User: The target is Pseudomonas putida steroid Delta-isomerase: MNLPTAQEVQGLMARYIELVDVGDIEAIVQMYADDATVEDPFGQPPIHGREQIAAFYRQGLGGGKVRACLTGPVRASHNGCGAMPFRVEMVWNGQPCALDVIDVMRFDEHGRIQTMQAYWSEVNLSVREPQ
The starting antibody Fv is: VH: QVQLQESGPGLVKPSQTLSLTCSFSGFSLSTDVVGVGWIRQPSGKGLEWLAHIWSDDVKYYNPSLKSRLTISKDTSKNQVSLKITSVTAADTAVYFCAHIGGGPNAFDYWGQGTLVTVSS VL: DIQMTQSTSSLSASVGDRVTITCRASQSSSYSLNWYQQKPGKAVKLLIYYAKILQSGVPSRFSGSGSGTDYTLTISSLQQEDFATYFCQQYYNGPATFGQGTKLEIK

Computed backbone of the complex, before any changes:
Amino acid sequence: MNLPTAQEVQGLMARYIELVDVGDIEAIVQMYADDATVEDPFGQPPIHGREQIAAFYRQGLGGGKVRACLTGPVRASHNGCGAMPFRVEMVWNGQPCALDVIDVMRFDEHGRIQTMQAYWSEVNLSVREPQ
Amino acid sequence: QVQLQESGPGLVKPSQTLSLTCSFSGFSLSTDVVGVGWIRQPSGKGLEWLAHIWSDDVKYYNPSLKSRLTISKDTSKNQVSLKITSVTAADTAVYFCAHIGGGPNAFDYWGQGTLVTVSS
Amino acid sequence: DIQMTQSTSSLSASVGDRVTITCRASQSSSYSLNWYQQKPGKAVKLLIYYAKILQSGVPSRFSGSGSGTDYTLTISSLQQEDFATYFCQQYYNGPATFGQGTKLEIK
């Protein structure tokens, strides 16, 4: 795949959210370039390369059930970049929580994620009421 | 119930290697996505993080001490070990181990601590 | 390295007081700021994670707030069992850093 078109960026970013929703860590990692960087949350030191990225997702997603969904359309550019709003619901230390995030991604000429920046902080984190 | 208990030598001579073991129950490093970390506290002073290890064998070390630290796990024994080489009086402290849950990455359950004294 | 500073090492208060303990990060570090309570002879307890989320089993008189570089732990009505040392702690994709601690003593 060459540098993805705006429509292809939309499809790739929506698929990423689907993979987060089901917790398919191997498939998530395969979306990344070998030398990709992740800043999650943005403002923290970046992690680099698929090995560190895999560890990050295992440690973040493997502690409990995680559900993820888009909360608005993926915004995509013609230069292989996109931004998307989504919501993650999870259980942390036995407490159900929700997080509102914007991911910004740049793809490489092979259609893999080269950089990912997740915009969120404690102001986007809420504790859900128990069912 | 998550429980952790530290064990160590009590007394270590300068220049020797300090070996610590954290024995735990209520979670598994082979089946759960969790971590175990080591934190120390010199008498009358604050807490200093040393290292931690995740169930997938990913390890993190305090950068100021990294050359002296080795963390490892024995999943069959439910144990995590820490070694500190070339100890000095500055390594005299209470040593704690603590559980780390995936997600928030907070030290949510701690052992009672074990005192290690470095003295000739 | 991000450093965590608790500028007050000791604080005196009476039962029933509203108490605020502060923590400052050397850089913006708001995402994984945790608060712990330490009492002599007892295991350290996690009180608050991600700056504001109360750990299960922690009394509701405890709360956390702040963002960016400045964070606070508040005890709305101090109880006898709350006299302890309190630590803030930041997590950075692996490395963790504690503040120096604030000892809360009976006035």
């Amino acid at each position: 795949m060459n540098l993805p078109t705006a429509q292809e960026v939309q499809g790739l970013m929506a698929r990423y959210i689907e993979l987060v929703d089901v917790g398919d860590i191997e498939a998530i990692v395969q979306m990344y370039a070998d030398d990709a960087t992740v800043e999650d949350p943005f403002g923290q030191p970046p992690i680099h390369g698929r090995e560190q990225i895999a560890a990050f997702y295992r440690q973040g997603l493997g502690g409990g059930k995680v559900r993820a969904c888009l909360t608005g359309p993926v915004r995509a550019s013609h230069n292989g970049c996109g931004a998307m709003p989504f919501r993650v619901e999870m259980v942390w230390n036995g407490q159900p929580c929700a997080l509102d995030v914007i991911d910004v991604m740049r793809f490489d000429e092979h259609g893999r994620i080269q950089t990912m920046q997740a915009y969120w902080s404690e102001v986007n984190l809420s504790v859900r009421e128990p069912q | 119930q998550v429980q952790l208990q530290e064990s160590g030598p009590g007394l270590v001579k300068p220049s020797q290697t300090l070996s610590l073991t954290c024995s735990f129950s209520g979670f598994s490093l082979s089946t759960d996505v969790v971590g175990v970390g080591w934190i120390r506290q010199p008498s009358g002073k604050g807490l200093e993080w040393l290292a931690h290890i995740w169930s997938d064998d990913v390890k993190y070390y305090n950068p100021s001490l990294k050359s002296r630290l080795t963390i490892s796990k024995d999943t069959s024994k439910n144990q995590v070990s820490l070694k500190i080489t070339s100890v000095t009086a500055a390594d005299t402290a209470v040593y704690f181990c603590a559980h780390i849950g995936g997600g928030p990455n907070a030290f949510d359950y701690w052992g009672q601590g074990t005192l290690v004294t470095v003295s000739s | 390295d991000i450093q965590m500073t608790q500028s007050t090492s000791s604080l005196s208060a009476s039962v029933g007081d509203r108490v605020t303990i502060t923590c400052r990060a050397s850089q913006s570090s708001s995402y994984s700021l945790n608060w712990y309570q330490q009492k002599p002879g007892k295991a350290v307890k996690l009180l608050i994670y991600y700056a504001k989320i109360l750990q299960s089993g922690v009394p509701s008189r405890f709360s956390g707030s702040g963002s960016g570089t400045d964070y606070t732990l508040t005890i709305s009505s101090l109880q006898q069992e709350d006299f302890a040392t309190y630590f803030c702690q930041q997590y950075y994709n692996g490395p963790a850093t504690f503040g120096q601690g604030t000892k809360l003593e009976i006035k």
Where is the site?

Reply: It spans the target's P41–I47 loop, the helix around R58 and Q59, and a hydrophobic patch of W92, W120 and L125. All structures and outcomes here are computed, not measured. Numbering runs sequentially along each chain, and binder residues are marked heavy or light.

User: Heavy V33 touches target G62, and light Y31 touches target P41, Q44, W120 and S121. Do heavy V33S and light Y31G weaken binding?

Reply: No, predicted binding strengthens, making this the running best. The serine keeps G62 and hydrogen-bonds to target R58's backbone, while the glycine makes no steady contact. The new bond or reduced crowding could be responsible.

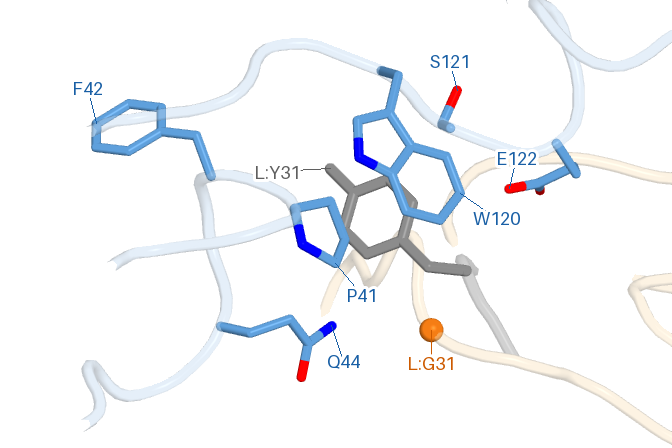
Light Y31G near target P41, Q44 and W120, with the old side chain gray, the new orange and the target blue. Dashes in these pictures mark polar contacts in a single prediction; the discussion ignores those that don't recur across predictions.

User: Heavy G103 shares a backbone hydrogen bond with target Q59; light Y50 meets target W92, W120, E122 and L125. Do heavy G103N and light Y50F leave binding intact?

Reply: No, modelled binding is badly impaired, with no reliable pose. This trial cannot separate the two replacements.

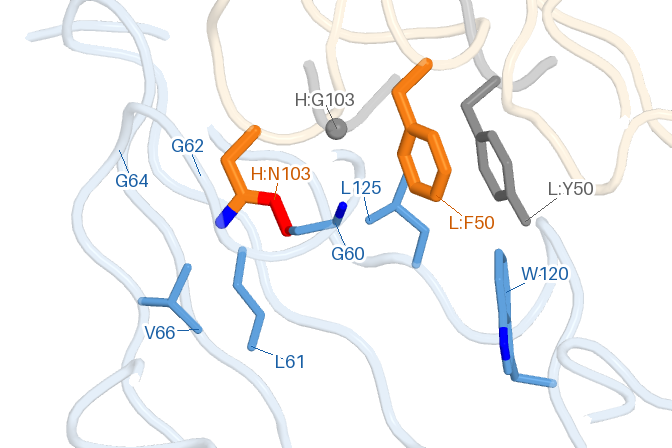
Heavy G103N and light Y50F with target G60, W120 and L125.

User: Light I53 rests against target W92, L125 and V127. Is binding better with light I53L?

Reply: No, it is predicted to be about the same, so isoleucine stays. Leucine trades target V127 for C97, apparently an even hydrophobic exchange.

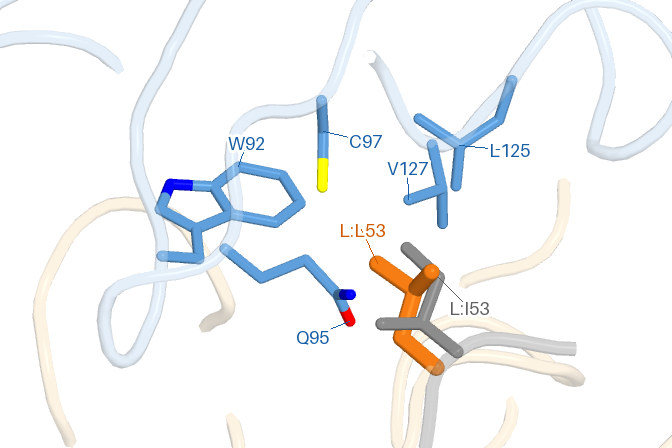
Light I53L among target W92, C97, L125 and V127.

User: Heavy W54 lies against target Q59, and heavy D56 forms a salt bridge with target R58. True or false: heavy W54S with D56T boosts affinity.

Reply: False; predicted affinity falls sharply, and the pose is uncertain. Losing both ring and charge probably loosens the hold on the helix.

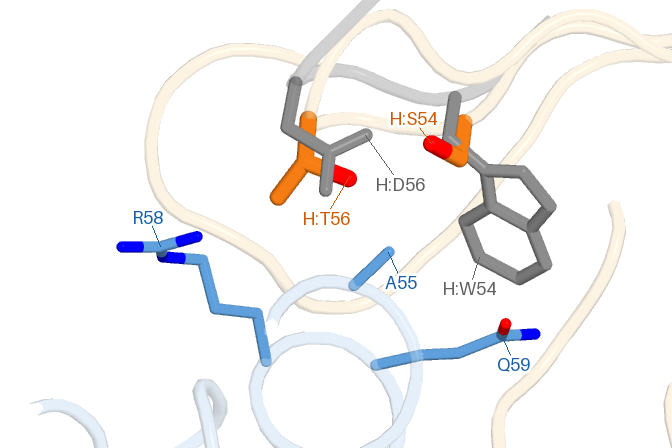
Heavy W54S and D56T beside target R58 and Q59.

User: Heavy P104 contacts target W92; light S29 grazes target Q44. Should heavy P104F with light S29V keep, gain or lose binding?

Reply: It is expected to lose heavily. Added bulk may be the cause, but there is no dependable pose to check.

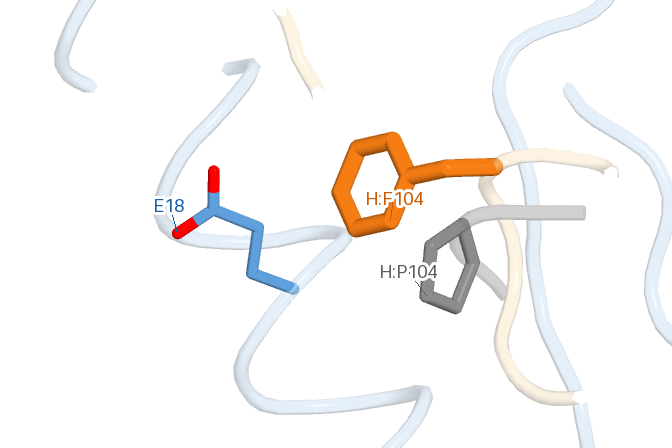
Heavy P104F near target E18, with the old binder overlaid on the new pose.

User: Light N93 brushes target P45 and I47. Does light N93V weaken binding when heavy W54S also removes the ring from target Q59?

Reply: Yes, greatly, in a prediction with no settled pose. Heavy W54S recurring casts suspicion on it, without isolating it.

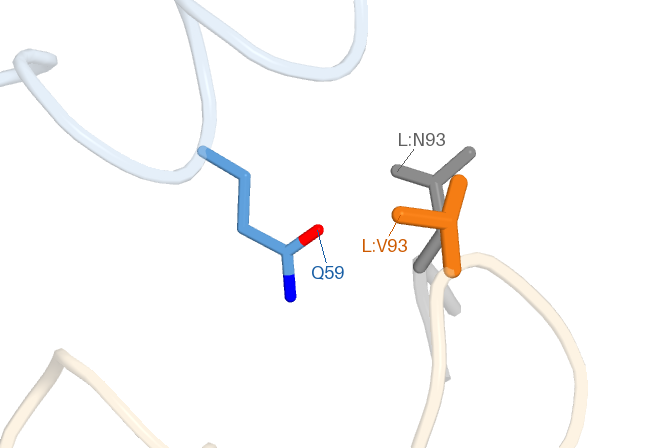
Light N93V near target Q59, with the old binder overlaid on the new pose.

User: Heavy D108 only just reaches target N93. Does heavy D108R leave binding intact?

Reply: No, computed binding suffers severely, and placement is unreliable. So slight a contact hardly explains that; reversing the charge may disturb CDR-H3's shape.

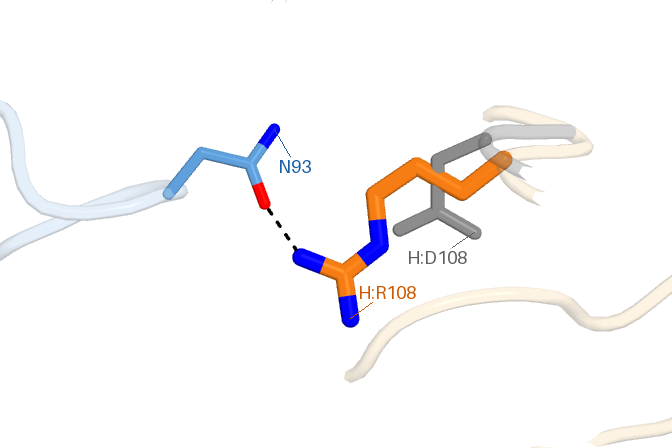
Heavy D108R beside target N93.

User: Light Y49, in the framework, contacts target W92 and N93 and hydrogen-bonds to W92's backbone. Light L54's backbone bonds to target Q95. Is binding better with light Y49Q and L54Q?

Reply: No, it is predicted to be far worse, with no clear pose. Glutamine may substitute poorly for the ring, though either replacement could be responsible.

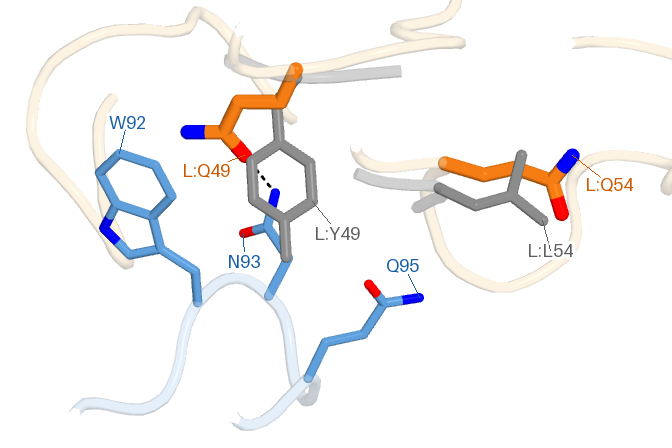
Light Y49Q and L54Q by target W92, N93 and Q95.

User: True or false: light Y49E alone, replacing that ring against target W92, boosts affinity.

Reply: False; modelled affinity drops steeply, leaving no trustworthy pose. A flexible, charged side chain probably suits the edge of this hydrophobic patch poorly.

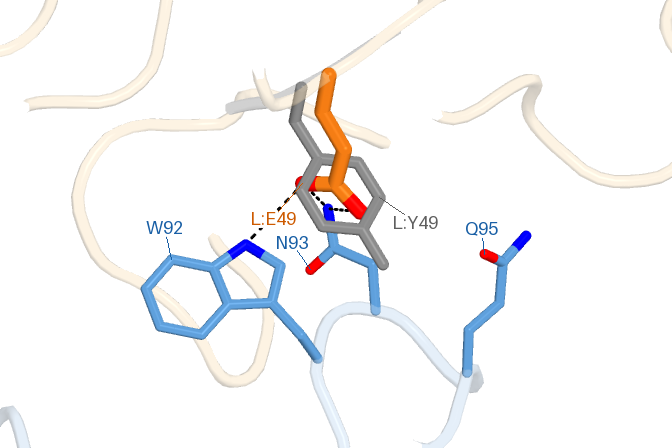
Light Y49E by target W92, N93 and Q95.

User: Light Y92 lies on target Q44 and P45, hydrogen-bonding to their backbones. Should light Y92E, with light Y49T beside target W92, keep, gain or lose binding?

Reply: It is expected to keep it, and the running best stands. The threonine hydrogen-bonds to target N93, as does light I53's backbone, and the glutamate still touches Q44. New polar contacts may offset the lost rings.

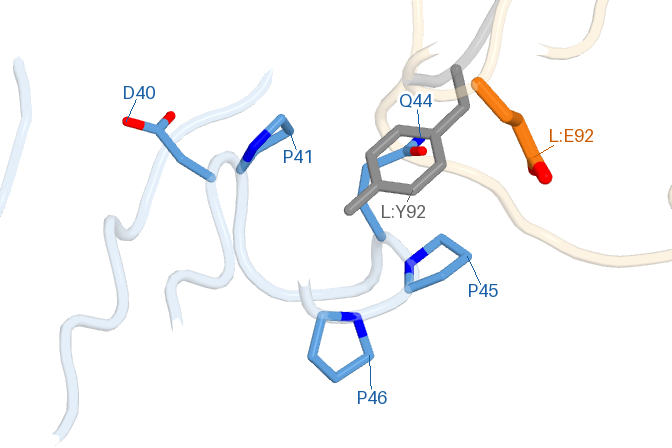
Light Y92E against target Q44 and P45.

User: Heavy W54 covers target Q59, and light Y50 the hydrophobic patch. Do heavy W54N and light Y50V weaken binding?

Reply: Yes, the predicted loss is large, with no convincing pose. The smaller side chains probably cannot cover what the rings did.

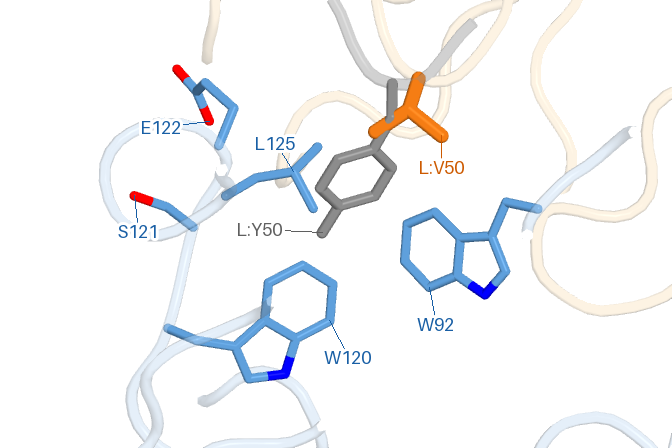
Light Y50V facing target W92, W120 and L125.

User: Does light Y50F alone, on that same patch, leave binding intact?

Reply: Yes, and predicted binding improves slightly, so it joins the running best. Phenylalanine keeps target W92, W120 and L125 but leaves E122, suggesting the hydroxyl is dispensable. This points to heavy G103N in the earlier paired loss.

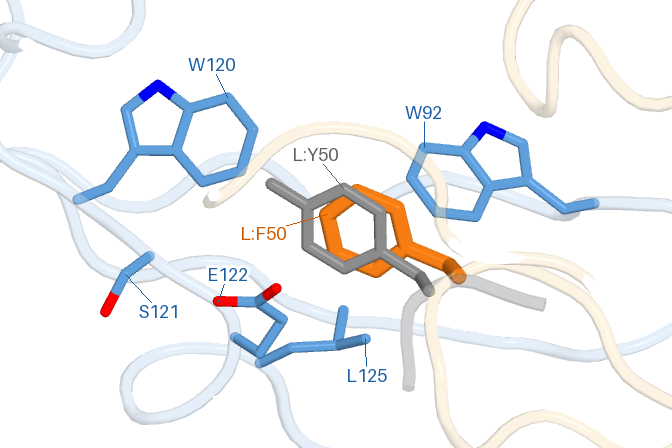
Light Y50F facing target W92, W120, E122 and L125.

User: Light P95 has no steady contact; light I53 still meets target W92, L125 and V127. Is binding better with light I53L and P95V?

Reply: Yes, slightly better in the prediction, and both carry forward. Leucine again trades V127 for C97, and light Y92 gains a hydrogen bond to target P45's backbone. Since leucine alone was neutral earlier, the valine may help by adjusting CDR-L3, despite making no steady contact itself.

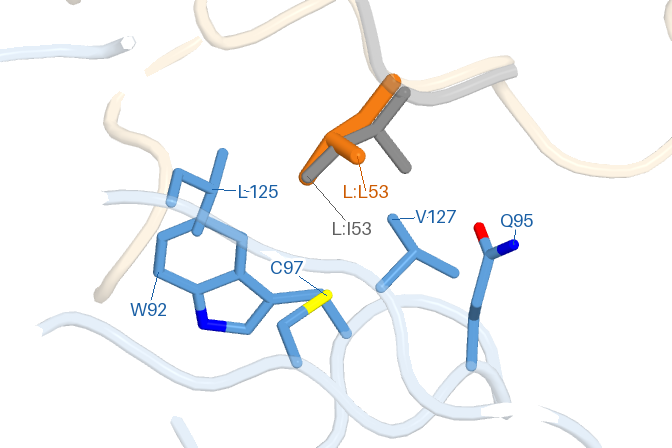
Light I53L among target W92, C97 and L125.

User: Heavy D56 pairs with target R58, and light F50 sits on the patch. True or false: heavy D56W with light F50I boosts affinity.

Reply: False; computed affinity plunges, and the pose is unresolved. Removing the salt bridge, the flat ring or both could explain it.

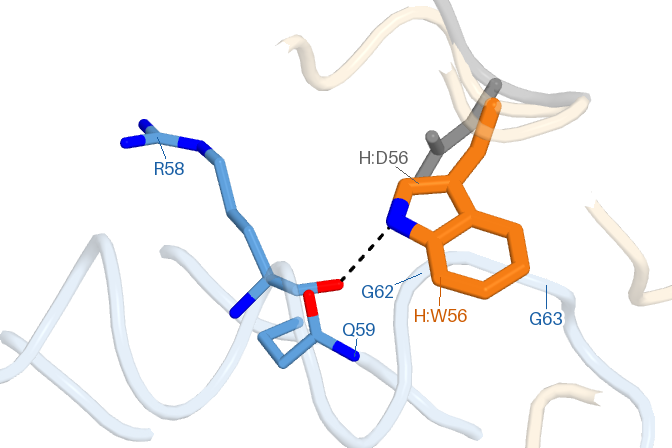
Heavy D56W near target R58 and Q59, with the old binder overlaid on the new pose.

User: Light G31 skims target E122; light F50 touches target W92, W120 and L125. Should reverting them, with light G31Y and F50Y, keep, gain or lose binding?

Reply: A large loss is expected, with no reliable pose. The hydroxyl mattered little before, so bulk at light 31 is the likelier cause, although the starting design accommodates both tyrosines.

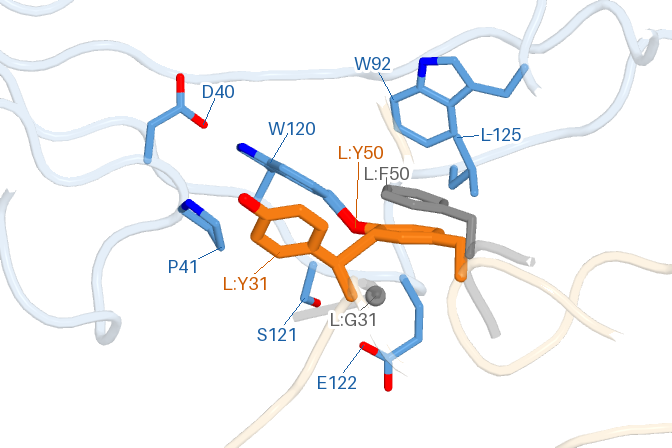
Light G31Y and F50Y with target P41, W92, W120 and E122.

User: Heavy G35 and A106 have no steady target contacts. Do heavy G35A and A106T weaken binding?

Reply: No, modelled binding strengthens, and both enter the running best. The threonine grazes target N93, which light Q55 now also touches, while the alanine remains without steady contact. These contacts explain little; better loop support is one possibility.

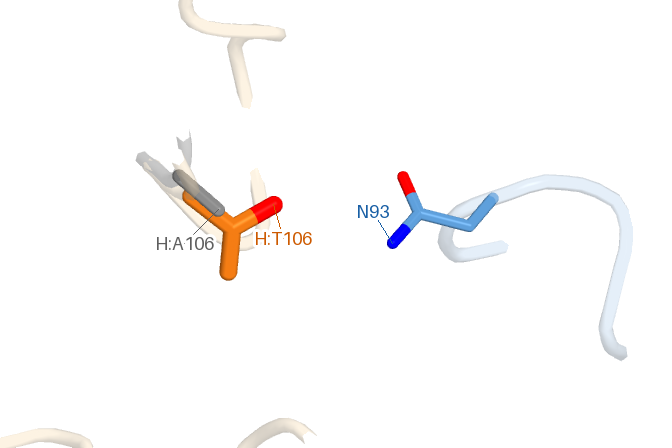
Heavy A106T beside target N93.

User: Heavy G103 bonds to target Q59's backbone, and heavy P104 rests on target W92. Do heavy G103V and P104I leave binding intact?

Reply: No, predicted binding is severely impaired. Both touch W92, and the valine reaches target M90, but the Q59 bond disappears, as do those from heavy S33 and light Y92. Glycine and proline may set a loop shape that extra hydrophobic contact cannot replace.

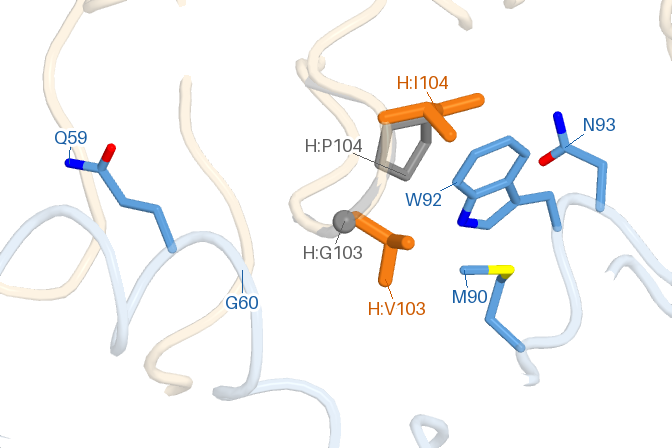
Heavy G103V and P104I with target Q59, M90 and W92.

User: Heavy P104 meets target W92; light Y92 touches target Q44 and bonds to target P45's backbone. Is binding better with heavy P104F and light Y92N?

Reply: No, it is modelled as far worse. The phenylalanine touches W92, but light Y49 loses its hold there, and the asparagine scarcely reaches Q44. Either disruption could account for the loss.

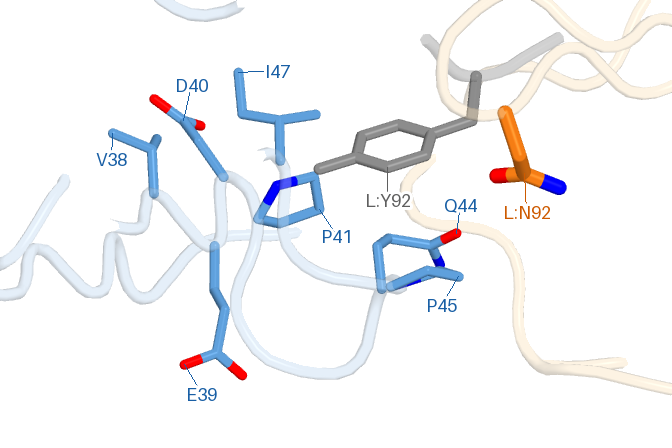
Light Y92N near target P41, Q44 and P45.

User: Light S30 brushes target P41 and Q44, while heavy G103 bonds to target Q59. True or false: heavy G103N with light S30T boosts affinity.

Reply: False; predicted affinity falls a long way, without a credible pose. This again suggests the turn needs glycine's small size or backbone freedom.

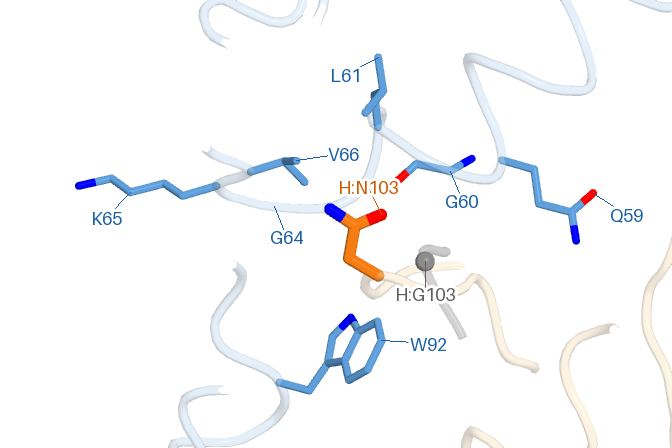
Heavy G103N near target Q59, G60 and W92.

User: Which design is best overall, and what does this target want?

Reply: The best design is: VH: QVQLQESGPGLVKPSQTLSLTCSFSGFSLSTDSVAVGWIRQPSGKGLEWLAHIWSDDVKYYNPSLKSRLTISKDTSKNQVSLKITSVTAADTAVYFCAHIGGGPNTFDYWGQGTLVTVSS VL: DIQMTQSTSSLSASVGDRVTITCRASQSSSGSLNWYQQKPGKAVKLLIYFAKLLQSGVPSRFSGSGSGTDYTLTISSLQQEDFATYFCQQYYNGVATFGQGTKLEIK

It carries heavy V33S, G35A and A106T with light Y31G, Y50F, I53L and P95V. It is predicted to bind far better than the start, with moderate confidence in the interface.

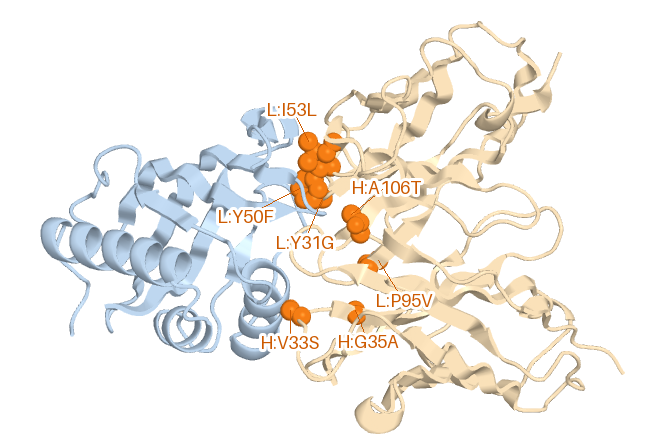
The final complex, with the target pale blue, the binder pale orange and changed side chains as orange spheres.

Along the target's R58–Q59 helix, the predictions favor a small hydrogen-bonding residue at heavy 33, tryptophan at heavy 54, an acid at heavy 56 and glycine at heavy 103. Around target W92, they favor proline at heavy 104, phenylalanine at light 50 and a branched hydrophobic residue at light 53. Light Y49 and Y92 supply packing and bonds to the target's backbone, though threonine and glutamate together do about as well.

They disfavor arginine at heavy 108, glutamate at light 49, and added bulk at light 31 or heavy 103 and 104. Most replacements come in pairs, so many of these individual preferences remain inferences.